Biochemist: The starting design is an 84-residue minibinder against a beta-lactamase from leotiomyceta.

The target sequence is: MKSLLSTVVTSLLFWANPATACTGFAGLHDHFLPINGTLAVENQIPLNAAGYGVSDFGHGAYMITDGAYQTFVLVSTAGVVVVDAPPTTGHKLQWAIGNLTATPVRWFIYSHSHSDHAGGAYLFANQSHPKVTTISHENTASQLATARDPHRPVPKVTFKDKYTLVAGNQTLELFFPGIGHDLGNIIIYAPKQKVLMMVDQIYAGWVPFWNLAASIYVPGWIEAHDQLLGYDFDVYLGGHMGGPANRTAVKVQREYVHDLYDNCADALIKSGSPENPTVDIAAISKTVLTNNPYNIWAQFAVYLDAVADLCYNKTSDKWLGKLAAQDIFGFSHARTMVSSLRLDYDVLGPNDVQP

The binder sequence is: MTRDEAFEELIAYQEEAAKRVADNPISEDYVFQLIEAAQQKDTKRIDQVALQFMKYLKRNKPTDTEIEALSQIRKLFRKVQDMD

The predicted pose of the binder on its target:
């Protein structure tokens, strides 16, 4: 009986730390690191019986959330400004605004083109709402014109670099910092309220979503961290999960991204030395091509994943359990950073070029 | 620690690193460029030279000494950046 209890206790302890930190398939695993007591959980706000939550920043600025997505609302003497309309929030967004003010919506702003943030835009910005002025970056407008999605109508007003909206007693500053997360993702700043919004940039208390926020241009996405910190803000809105964030959340994610960059750079440099056989492409190629004749993509894929694994493990020494989801998305971040270092930053050796 | 103290720590290590990599004049020259950029507090130039040194090392079979030198220089430089 005592030996059976010892075996069961040992088995339970090993289940608490599975090797899934090394896999690319979170859906093949049903245990993850606990996040209770982290900022990821502590930053949640309660939803009311109608299924939404509201944060009041004073001076007519609000955030509305469905627990998964965020909308910024600015109430002015000339009408309400709405930034994004997640389809998961849907009609709850109209209920929440109606509870805050009797003033009609007059402006709708797209943060960017992605449908999870903008798929409810039609609730404010279709032919039934001819008095609503719709605004986006010109690249977002081009993406929406190509998409032809009736739920995301093409905006009436576009801008290239910046746009200042003066809505009665309110000011909202729109700025395009360059390509990063998406072709037209913008910084949205309410200077009176000191509220700064950049959707899909900072995930307060979490590591970013997979592949560095699914970004299409990693160097621009990295640079945006410093661009945000150049603003005078108290409140940050990322468009996802939880309540409002702050400057500290931006600084913490910048530190994570810097560490990831440095660890992946170190892993790439080590892979250029035969003294590091676990990441040496020549050593890896010998084994892989012996077992898989002619498969040059197999040996290159094993090499790239070995470099990413070294980067991921080093990054996890500091960040595992410190930011939520490092065990879920951290390997994807290492793969994405290795790819960007090679292809965007030109960190290539003679063995890194494959057909 | 102050920003000026962080720069002085970075420069002190860079001077030691230049001696450690001196068997390779190309690596030594990259470290001298990093010292000059840090003395000028030119953080953009530090980033540019560090990237050029990284590219050089990746292509030229780096020693563990050269790898460690750049790695530690970047860690110390992050202390300066994180104060911004």
């Amino acid at each position: 009986m005592k030996s059976l209890l010892s075996t069961v206790v040992t088995s339970l302890l090993f289940w608490a730390n599975p090797a899934t930190a090394c896999t690319g398939f979170a859906g093949l695993h049903d245990h993850f690191l606990p996040i209770n007591g982290t900022l990821a959980v502590e930053n949640q706000i309660p939803l009311n019986a109608a299924g939404y939550g509201v944060s009041d920043f004073g001076h007519g600025a609000y955030m509305i959330t469905d627990g998964a997505y965020q909308t910024f609302v600015l109430v002015s003497t000339a009408g309400v400004v709405v930034v994004d309309a997640p389809p998961t929030t849907g009609h709850k967004l109209q209920w929440a605004i109606g509870n805050l003010t009797a003033t009609p919506v007059r402006w709708f702003i797209y943060s960017h083109s992605h449908s999870d943030h903008a798929g409810g835009a039609y609730l404010f910005a279709n032919q039934s709402h001819p008095k609503v002025t719709t605004i986006s970056h010109e690249n977002t407008a081009s993406q929406l014109a190509t998409a032809r999605d009736p739920h995301r109508p093409v905006p009436k007003v576009t801008f290239k670099d910046k746009y200042t909206l003066v809505a009665g007693n309110q000011t909202l500053e729109l700025f395009f910092p360059g390509i990063g997360h998406d072709l037209g993702n913008i910084i949205i700043y309410a200077p009176k309220q000191k509220v700064l919004m950049m959707v899909d940039q900072i995930y307060a208390g979490w590591v970013p979503f997979w592949n560095l926020a699914a970004s299409i241009y990693v160097p621009g996405w990295i640079e945006a961290h410093d661009q945000l910190l150049g603003y005078d803000f108290d409140v940050y809105l990322g468009g996802h999960m939880g309540g409002p964030a702050n400057r500290t959340a931006v600084k913490v994610q910048r530190e994570y991204v810097h560490d990831l960059y440095d660890n992946c750079a170190d892993a790439l440099i080590k892979s250029g030395s035969p003294e590091n056989p676990t990441v040496d492409i020549a050593a890896i190629s010998k084994t892989v091509l012996t077992n898989n004749p002619y498969n040059i993509w197999a040996q290159f894929a094993v090499y790239l994943d070995a470099v990413a694994d070294l980067c991921y493990n080093k990054t996890s020494d500091k960040w595992l359990g410190k930011l939520a989801a490092q065990d879920i998305f951290g390997f994807s971040h290492a793969r994405t950073m290795v790819s960007s270092l090679r292809l965007d930053y030109d960190v290539l050796g003679p063995n890194d070029v494959q057909p | 620690m102050t920003r000026d103290e962080a720069f002085e720590e970075l420069i002190a290590y860079q001077e030691e690193a230049a001696k450690r990599v001196a068997d390779n004049p190309i690596s030594e020259d990259y470290v001298f460029q990093l010292i000059e950029a840090a003395q000028q507090k030119d953080t953009k130039r530090i980033d540019q030279v560090a990237l050029q040194f990284m590219k050089y090392l990746k292509r030229n079979k780096p020693t563990d000494t050269e790898i460690e030198a750049l790695s530690q220089i970047r860690k110390l430089f992050r202390k300066v950046q994180d104060m911004d």

How does it sit?

Structural biologist: Every structure and binding effect here is computed, and none is an experimental finding. The binder uses helices 3 and 4. Its L51, M54, P62 and I67 cover a largely hydrophobic target patch that includes Y261, A265, I269, Y345 and V347. Binder K55 and R59 form salt bridges with target D346, K58 with D352, and R74 and R78 with D262.

Biochemist: The first trial combines binder mutations M54->H, K58->H and S71->H. M54 lies against target Y261, A265, I269 and V347, K58 touches L268 and V347 besides pairing with D352, and S71 hydrogen-bonds to D266. Is this variant predicted to out-bind the start?

Structural biologist: No, it falls far short, with no reliable placement on the target. Rigid, polar histidines may fit poorly around a hydrophobic patch, but the three effects can't be separated. The start remains the working design.

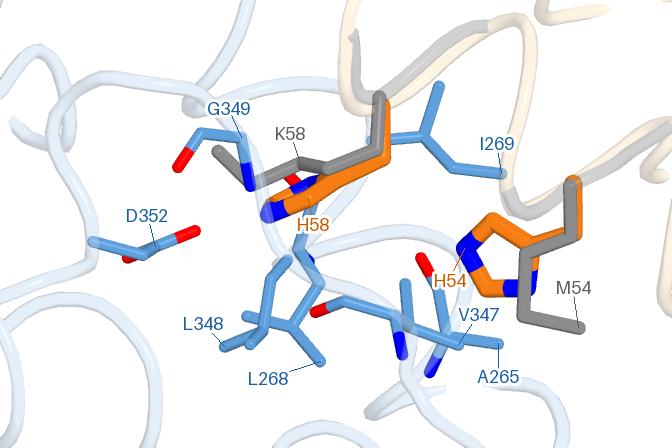
Binder K58->H and M54->H overlaid on the earlier pose near target L268, I269 and V347, with old side chains gray, new ones orange and target residues blue. Dashes in these pictures mark polar contacts in a single prediction; some don't hold up in repeat predictions, and the text doesn't count them.

Biochemist: Next are K61->G and D82->Y. Loop residue K61 only grazes target G272, while D82, on helix 4, sits near the like-charged target E255. Is that a predicted upgrade or downgrade?

Structural biologist: An upgrade, and both mutations enter the working design. Y82 rests against target R254, E255 and H258 and hydrogen-bonds to H258, while G61 still just grazes G272. Replacing charge repulsion with a broad aromatic contact plausibly helps, though the glycine may contribute too.

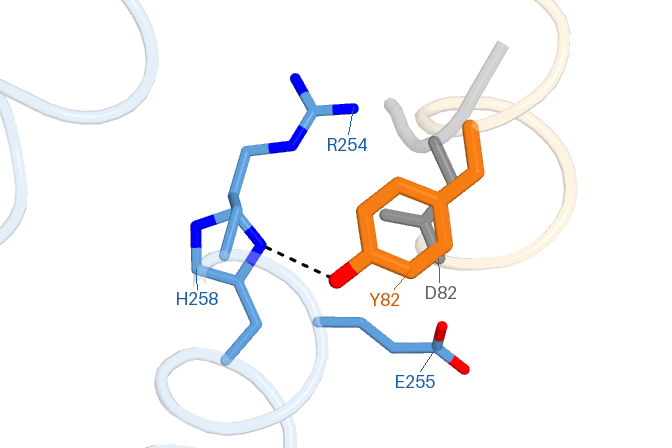
Binder D82->Y beside target R254, E255 and H258.

Biochemist: Now K55->F, D64->S and R78->E. K55 touches target D346 and V347, D64 hydrogen-bonds to N276 and sits against E275, and R78 lies on H258 while pairing with D262. Is the combination computed to be favourable or unfavourable?

Structural biologist: Strongly unfavourable, and the docking becomes uncertain. Two positive charges facing target aspartates are gone, and E78 would probably repel D262.

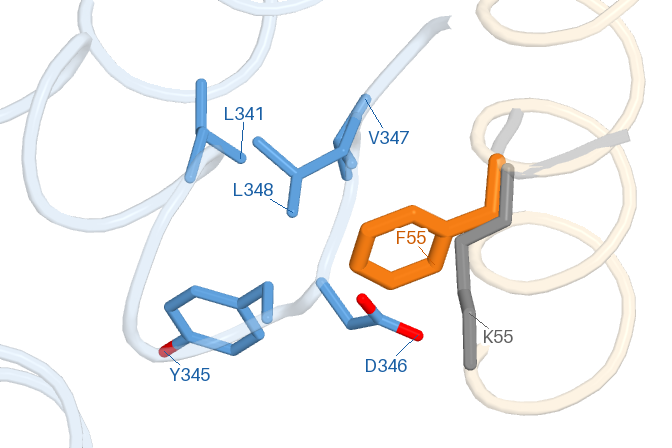
Binder K55->F overlaid on the earlier pose near target Y345, D346 and V347.

Biochemist: Consider G61->L with R78->N. G61 skims target G272, and R78 has its salt bridge to D262. Does this raise, lower or preserve predicted binding?

Structural biologist: It lowers it sharply, leaving no dependable pose. Asparagine lacks arginine's reach and charge, and leucine may restrict the loop. Either could be responsible.

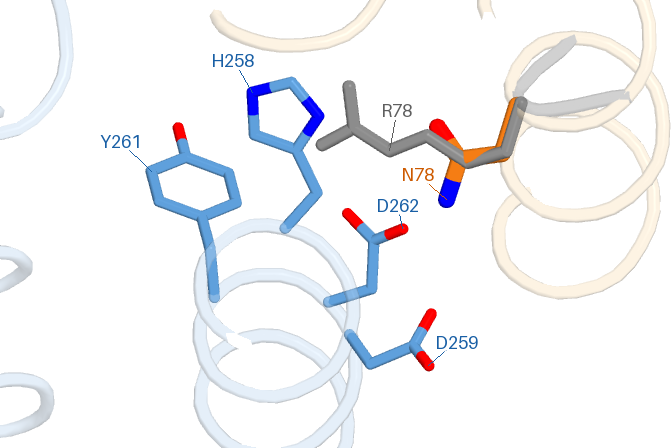
Binder R78->N overlaid on the earlier pose near target H258 and D262.

Biochemist: What about K58->E and R74->M? K58 now hydrogen-bonds to target S271, Y303 and the L268 backbone and pairs with D352. R74 bridges to D262 and D266. Is the modelled binder better or worse?

Structural biologist: Much worse, with no convincing complex. Glutamate would bring negative charge toward D352, and methionine can't pair with either of R74's partners, so both may suit this acidic surface poorly.

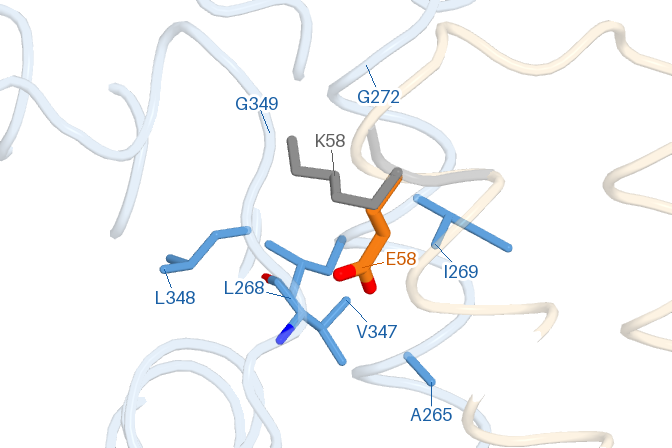
Binder K58->E overlaid on the earlier pose near target L268, I269 and V347.

Biochemist: Take K55->I and D64->I. K55 pairs with target D346, and D64 hydrogen-bonds through its backbone to E275 and also to N276. Can this variant beat the working design in the predictions?

Structural biologist: No, it trails by a wide margin. I55 still touches D346 and V347 but forms no salt bridge. I64 keeps its E275 contacts and loses N276. Binder K58, R59 and R74 each lose a hydrogen bond too, suggesting that greasy side chains serve these polar spots badly.

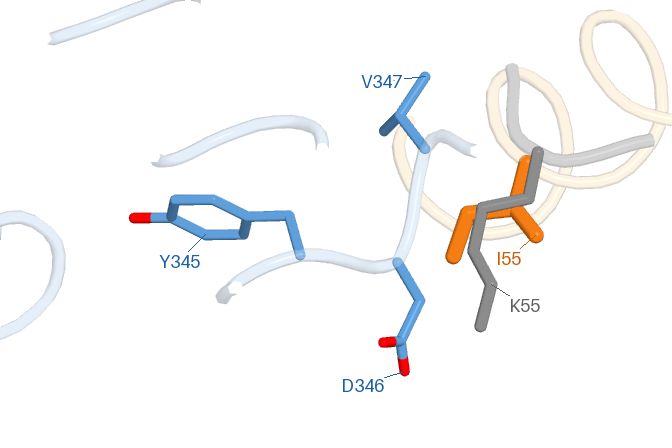
Binder K55->I beside target Y345, D346 and V347.

Biochemist: Then come E28->A and K58->A. E28, on helix 2, has no consistent target contact. K58 has its hydrogen bonds, its D352 salt bridge and packing against target L268, V347, L348 and G349. Do the predictions show an upgrade or a downgrade?

Structural biologist: An upgrade, so both are carried forward. A28 stays clear of the target, and A58 simply rests on I269. Binder R59 gains a hydrogen bond to target N351 and P62 reaches S273, although M54 loses some packing. The contacts don't readily explain the gain. A small residue at 58 may let the helix settle better, but an indirect effect of A28 remains possible.

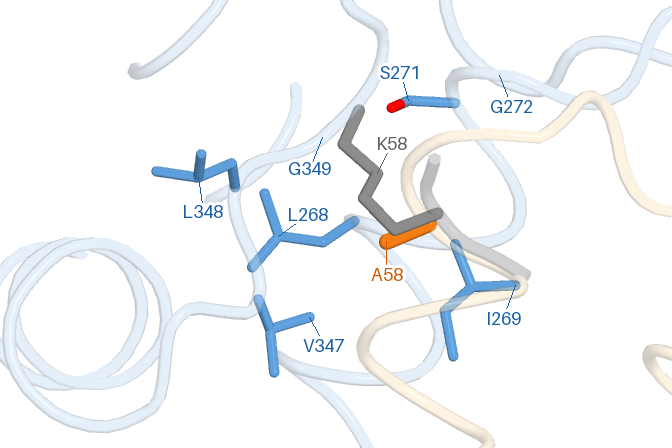
Binder K58->A near target L268, I269 and V347.

Biochemist: Next, T63->Y and R74->F. Loop residue T63 brushes target E275, and R74 pairs with D262 and D266. Is this expected to be favourable or unfavourable for binding?

Structural biologist: Unfavourable by a large margin. Y63 finds no lasting partner, F74 touches D262 without the salt bridges, and binder A58 and P62 slip off target I269. As with methionine, lost charge at 74 is a likely contributor, though neither mutation comes alone.

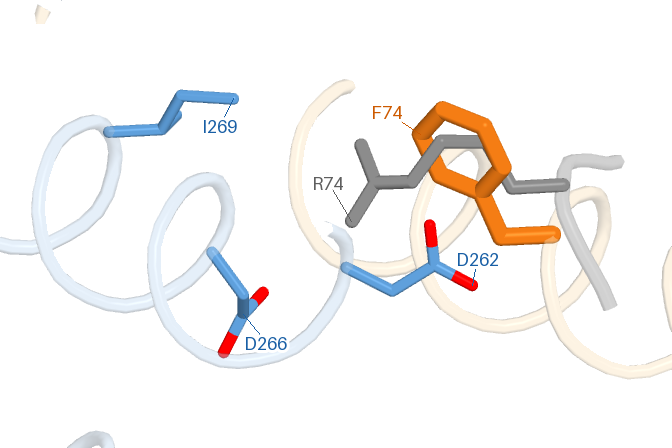
Binder R74->F beside target D262, D266 and I269.

Biochemist: Consider P62->E and Y82->P. P62 sits against target I269 and S273, and Y82 lies on R254 and E255 with a hydrogen bond to H258. Does computed binding rise, fall or hold?

Structural biologist: It falls steeply, and no pose is trustworthy. Glutamate would put charge against hydrophobic I269, while proline removes the aromatic ring at 82 and may disturb the end of helix 4.

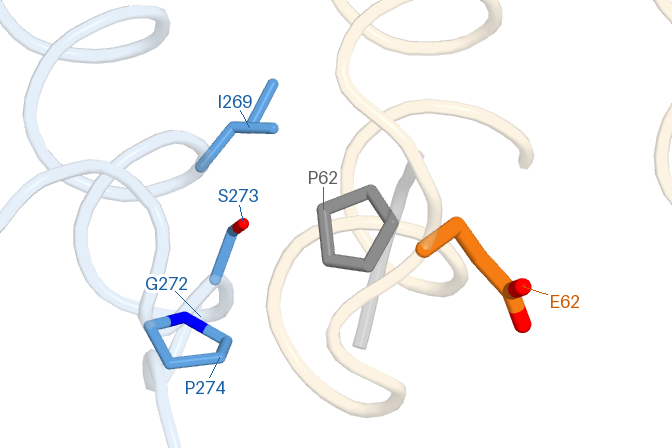
Binder P62->E near target I269, G272, S273 and P274.

Biochemist: Now M54->F and R59->W, both on helix 3. M54 contacts target Y261 and I269, while R59 touches L348 and hydrogen-bonds to N351. Does that make a better or worse predicted binder?

Structural biologist: A far worse one, without a well-defined placement. The large rings may crowd the interface, and tryptophan also removes a positive charge near target D346.

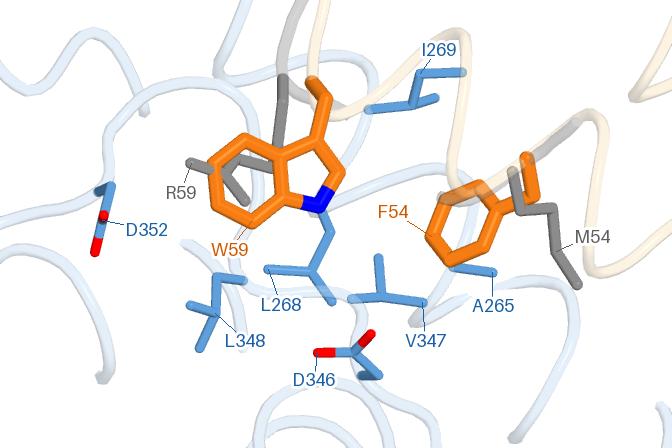
Binder M54->F and R59->W near target A265, I269, D346 and L348.

Biochemist: How about K55->V, G61->V and P62->S? In this working design K55 just packs against target D346, G61 skims G272 and P274, and P62 contacts I269 and S273. Can the variant come out ahead in modelled binding?

Structural biologist: No, it lands far behind. V55 still touches D346 and V61 grazes G272, but S62 loses I269 and only brushes G272 and S273. Binder R59 and D64 lose hydrogen bonds as well. The loop may depend on proline's shape and hydrophobic ring, though the valines could share the blame.

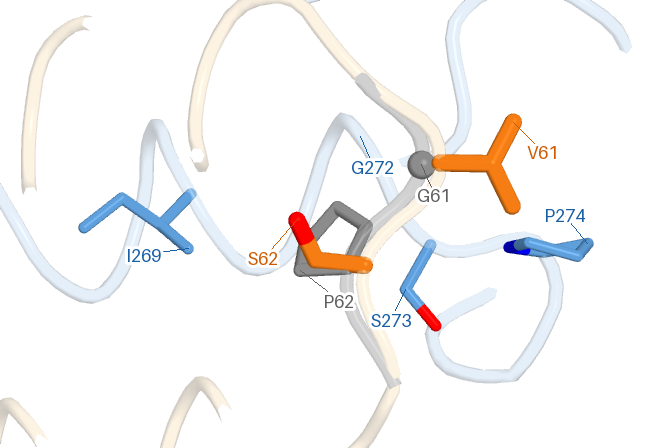
Binder P62->S and G61->V near target I269, G272, S273 and P274.

Biochemist: Next are M54->I, D64->Q and Q81->E. M54 touches target Y261 and I269, D64 bonds to E275 and N276 despite sharing E275's charge, and Q81 hardly reaches R254 and H258. Is the prediction an upgrade or a downgrade?

Structural biologist: An upgrade, and all three join the working design. I54 fits against target A265, I269 and V347. Q64 makes only glancing contact with E275 and N276, but the like-charge pairing is gone. E81 hydrogen-bonds to H258, as does binder R78 now. Snugger packing, less repulsion and the new bonds could each contribute.

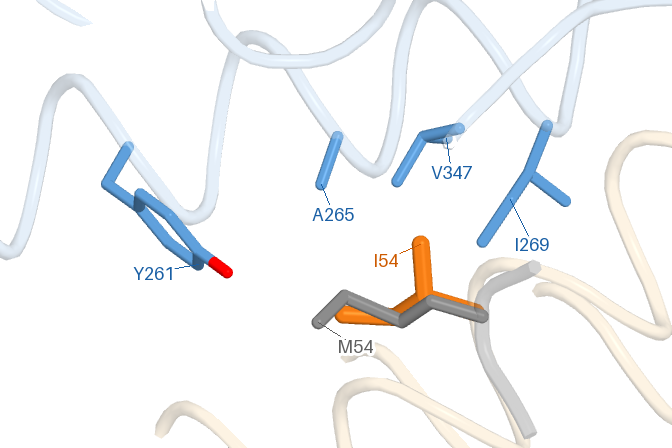
Binder M54->I beside target Y261, A265, I269 and V347.

Biochemist: Take I54->V and Y82->K. I54 has those hydrophobic contacts, and Y82 now spans target E255, H258 and D259, hydrogen-bonding to D259 and the E255 backbone. Is the pair favourable or unfavourable as modelled?

Structural biologist: Highly unfavourable. V54 keeps the same partners with a smaller side chain. K82 gains a salt bridge to E255, but loses H258 and D259 and approaches the target's positive K318. That bridge seems a poor substitute for tyrosine's broad contact, although thinner packing at 54 may also matter.

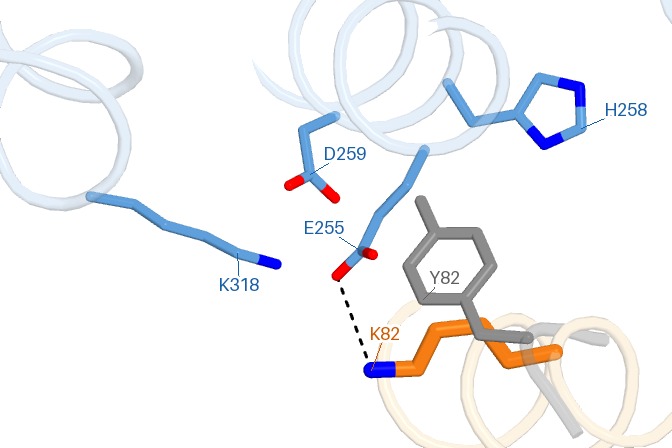
Binder Y82->K near target E255, H258, D259 and K318.

Biochemist: Consider K55->Q and R78->S. K55 pairs with target D346 here, and R78 pairs with D262 and hydrogen-bonds to H258. Is predicted binding raised, lowered or preserved?

Structural biologist: Greatly lowered, with no credible docking. Both replacements are polar but neutral, which suggests that polarity can't stand in for positive charge at one or both positions.

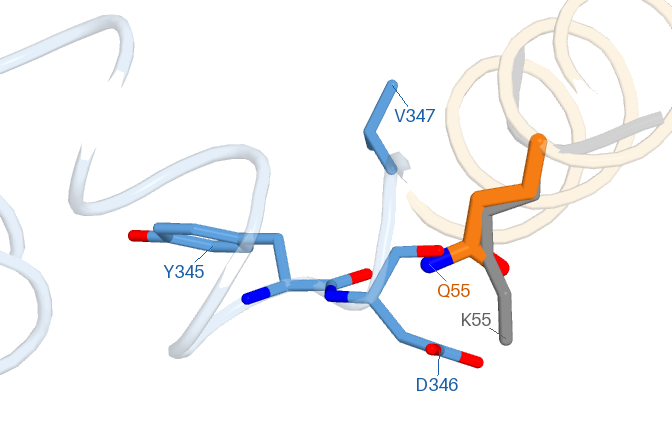
Binder K55->Q overlaid on the earlier pose near target Y345, D346 and V347.

Biochemist: Which design is best overall?

Structural biologist: The one carrying E28->A, M54->I, K58->A, K61->G, D64->Q, Q81->E and D82->Y. Its interface is confidently modelled, and its predicted binding is far better than the start's.

Its sequence is: MTRDEAFEELIAYQEEAAKRVADNPISADYVFQLIEAAQQKDTKRIDQVALQFIKYLARNGPTQTEIEALSQIRKLFRKVEYMD

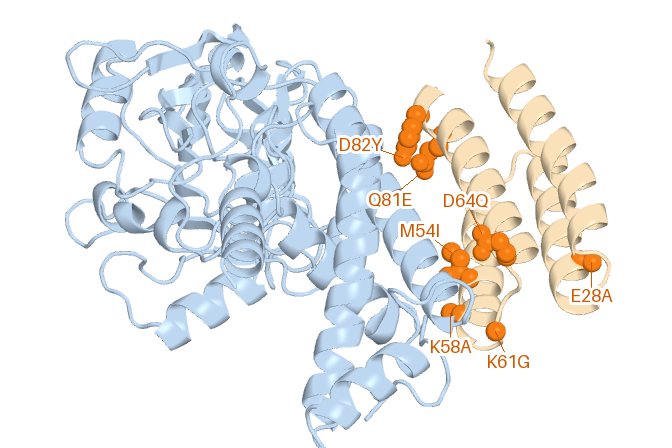
The final complex, with the target pale blue, the binder pale orange and side chains that differ from the start as orange spheres.

Biochemist: So what does this target want from a binder?

Structural biologist: The predictions favour a compact hydrophobic centre flanked by positive charges. Binder I54, L57, A58, P62 and I67 gather around target I269, with L51 on Y345. Position 54 seems to suit a medium aliphatic side chain, 58 a small one and 62 proline, preceded by glycine. Long, positive side chains meet the target's aspartates: K55 and R59 at D346, and R74 and R78 at D262. Position 64 appears comfortable with a neutral amide, while E81 and aromatic Y82 engage target H258.

The predictions discourage removing those positive charges, putting large rings at 54 or 59, and replacing P62 or Y82. Every mutation comes with others, so these preferences are inferences from combinations.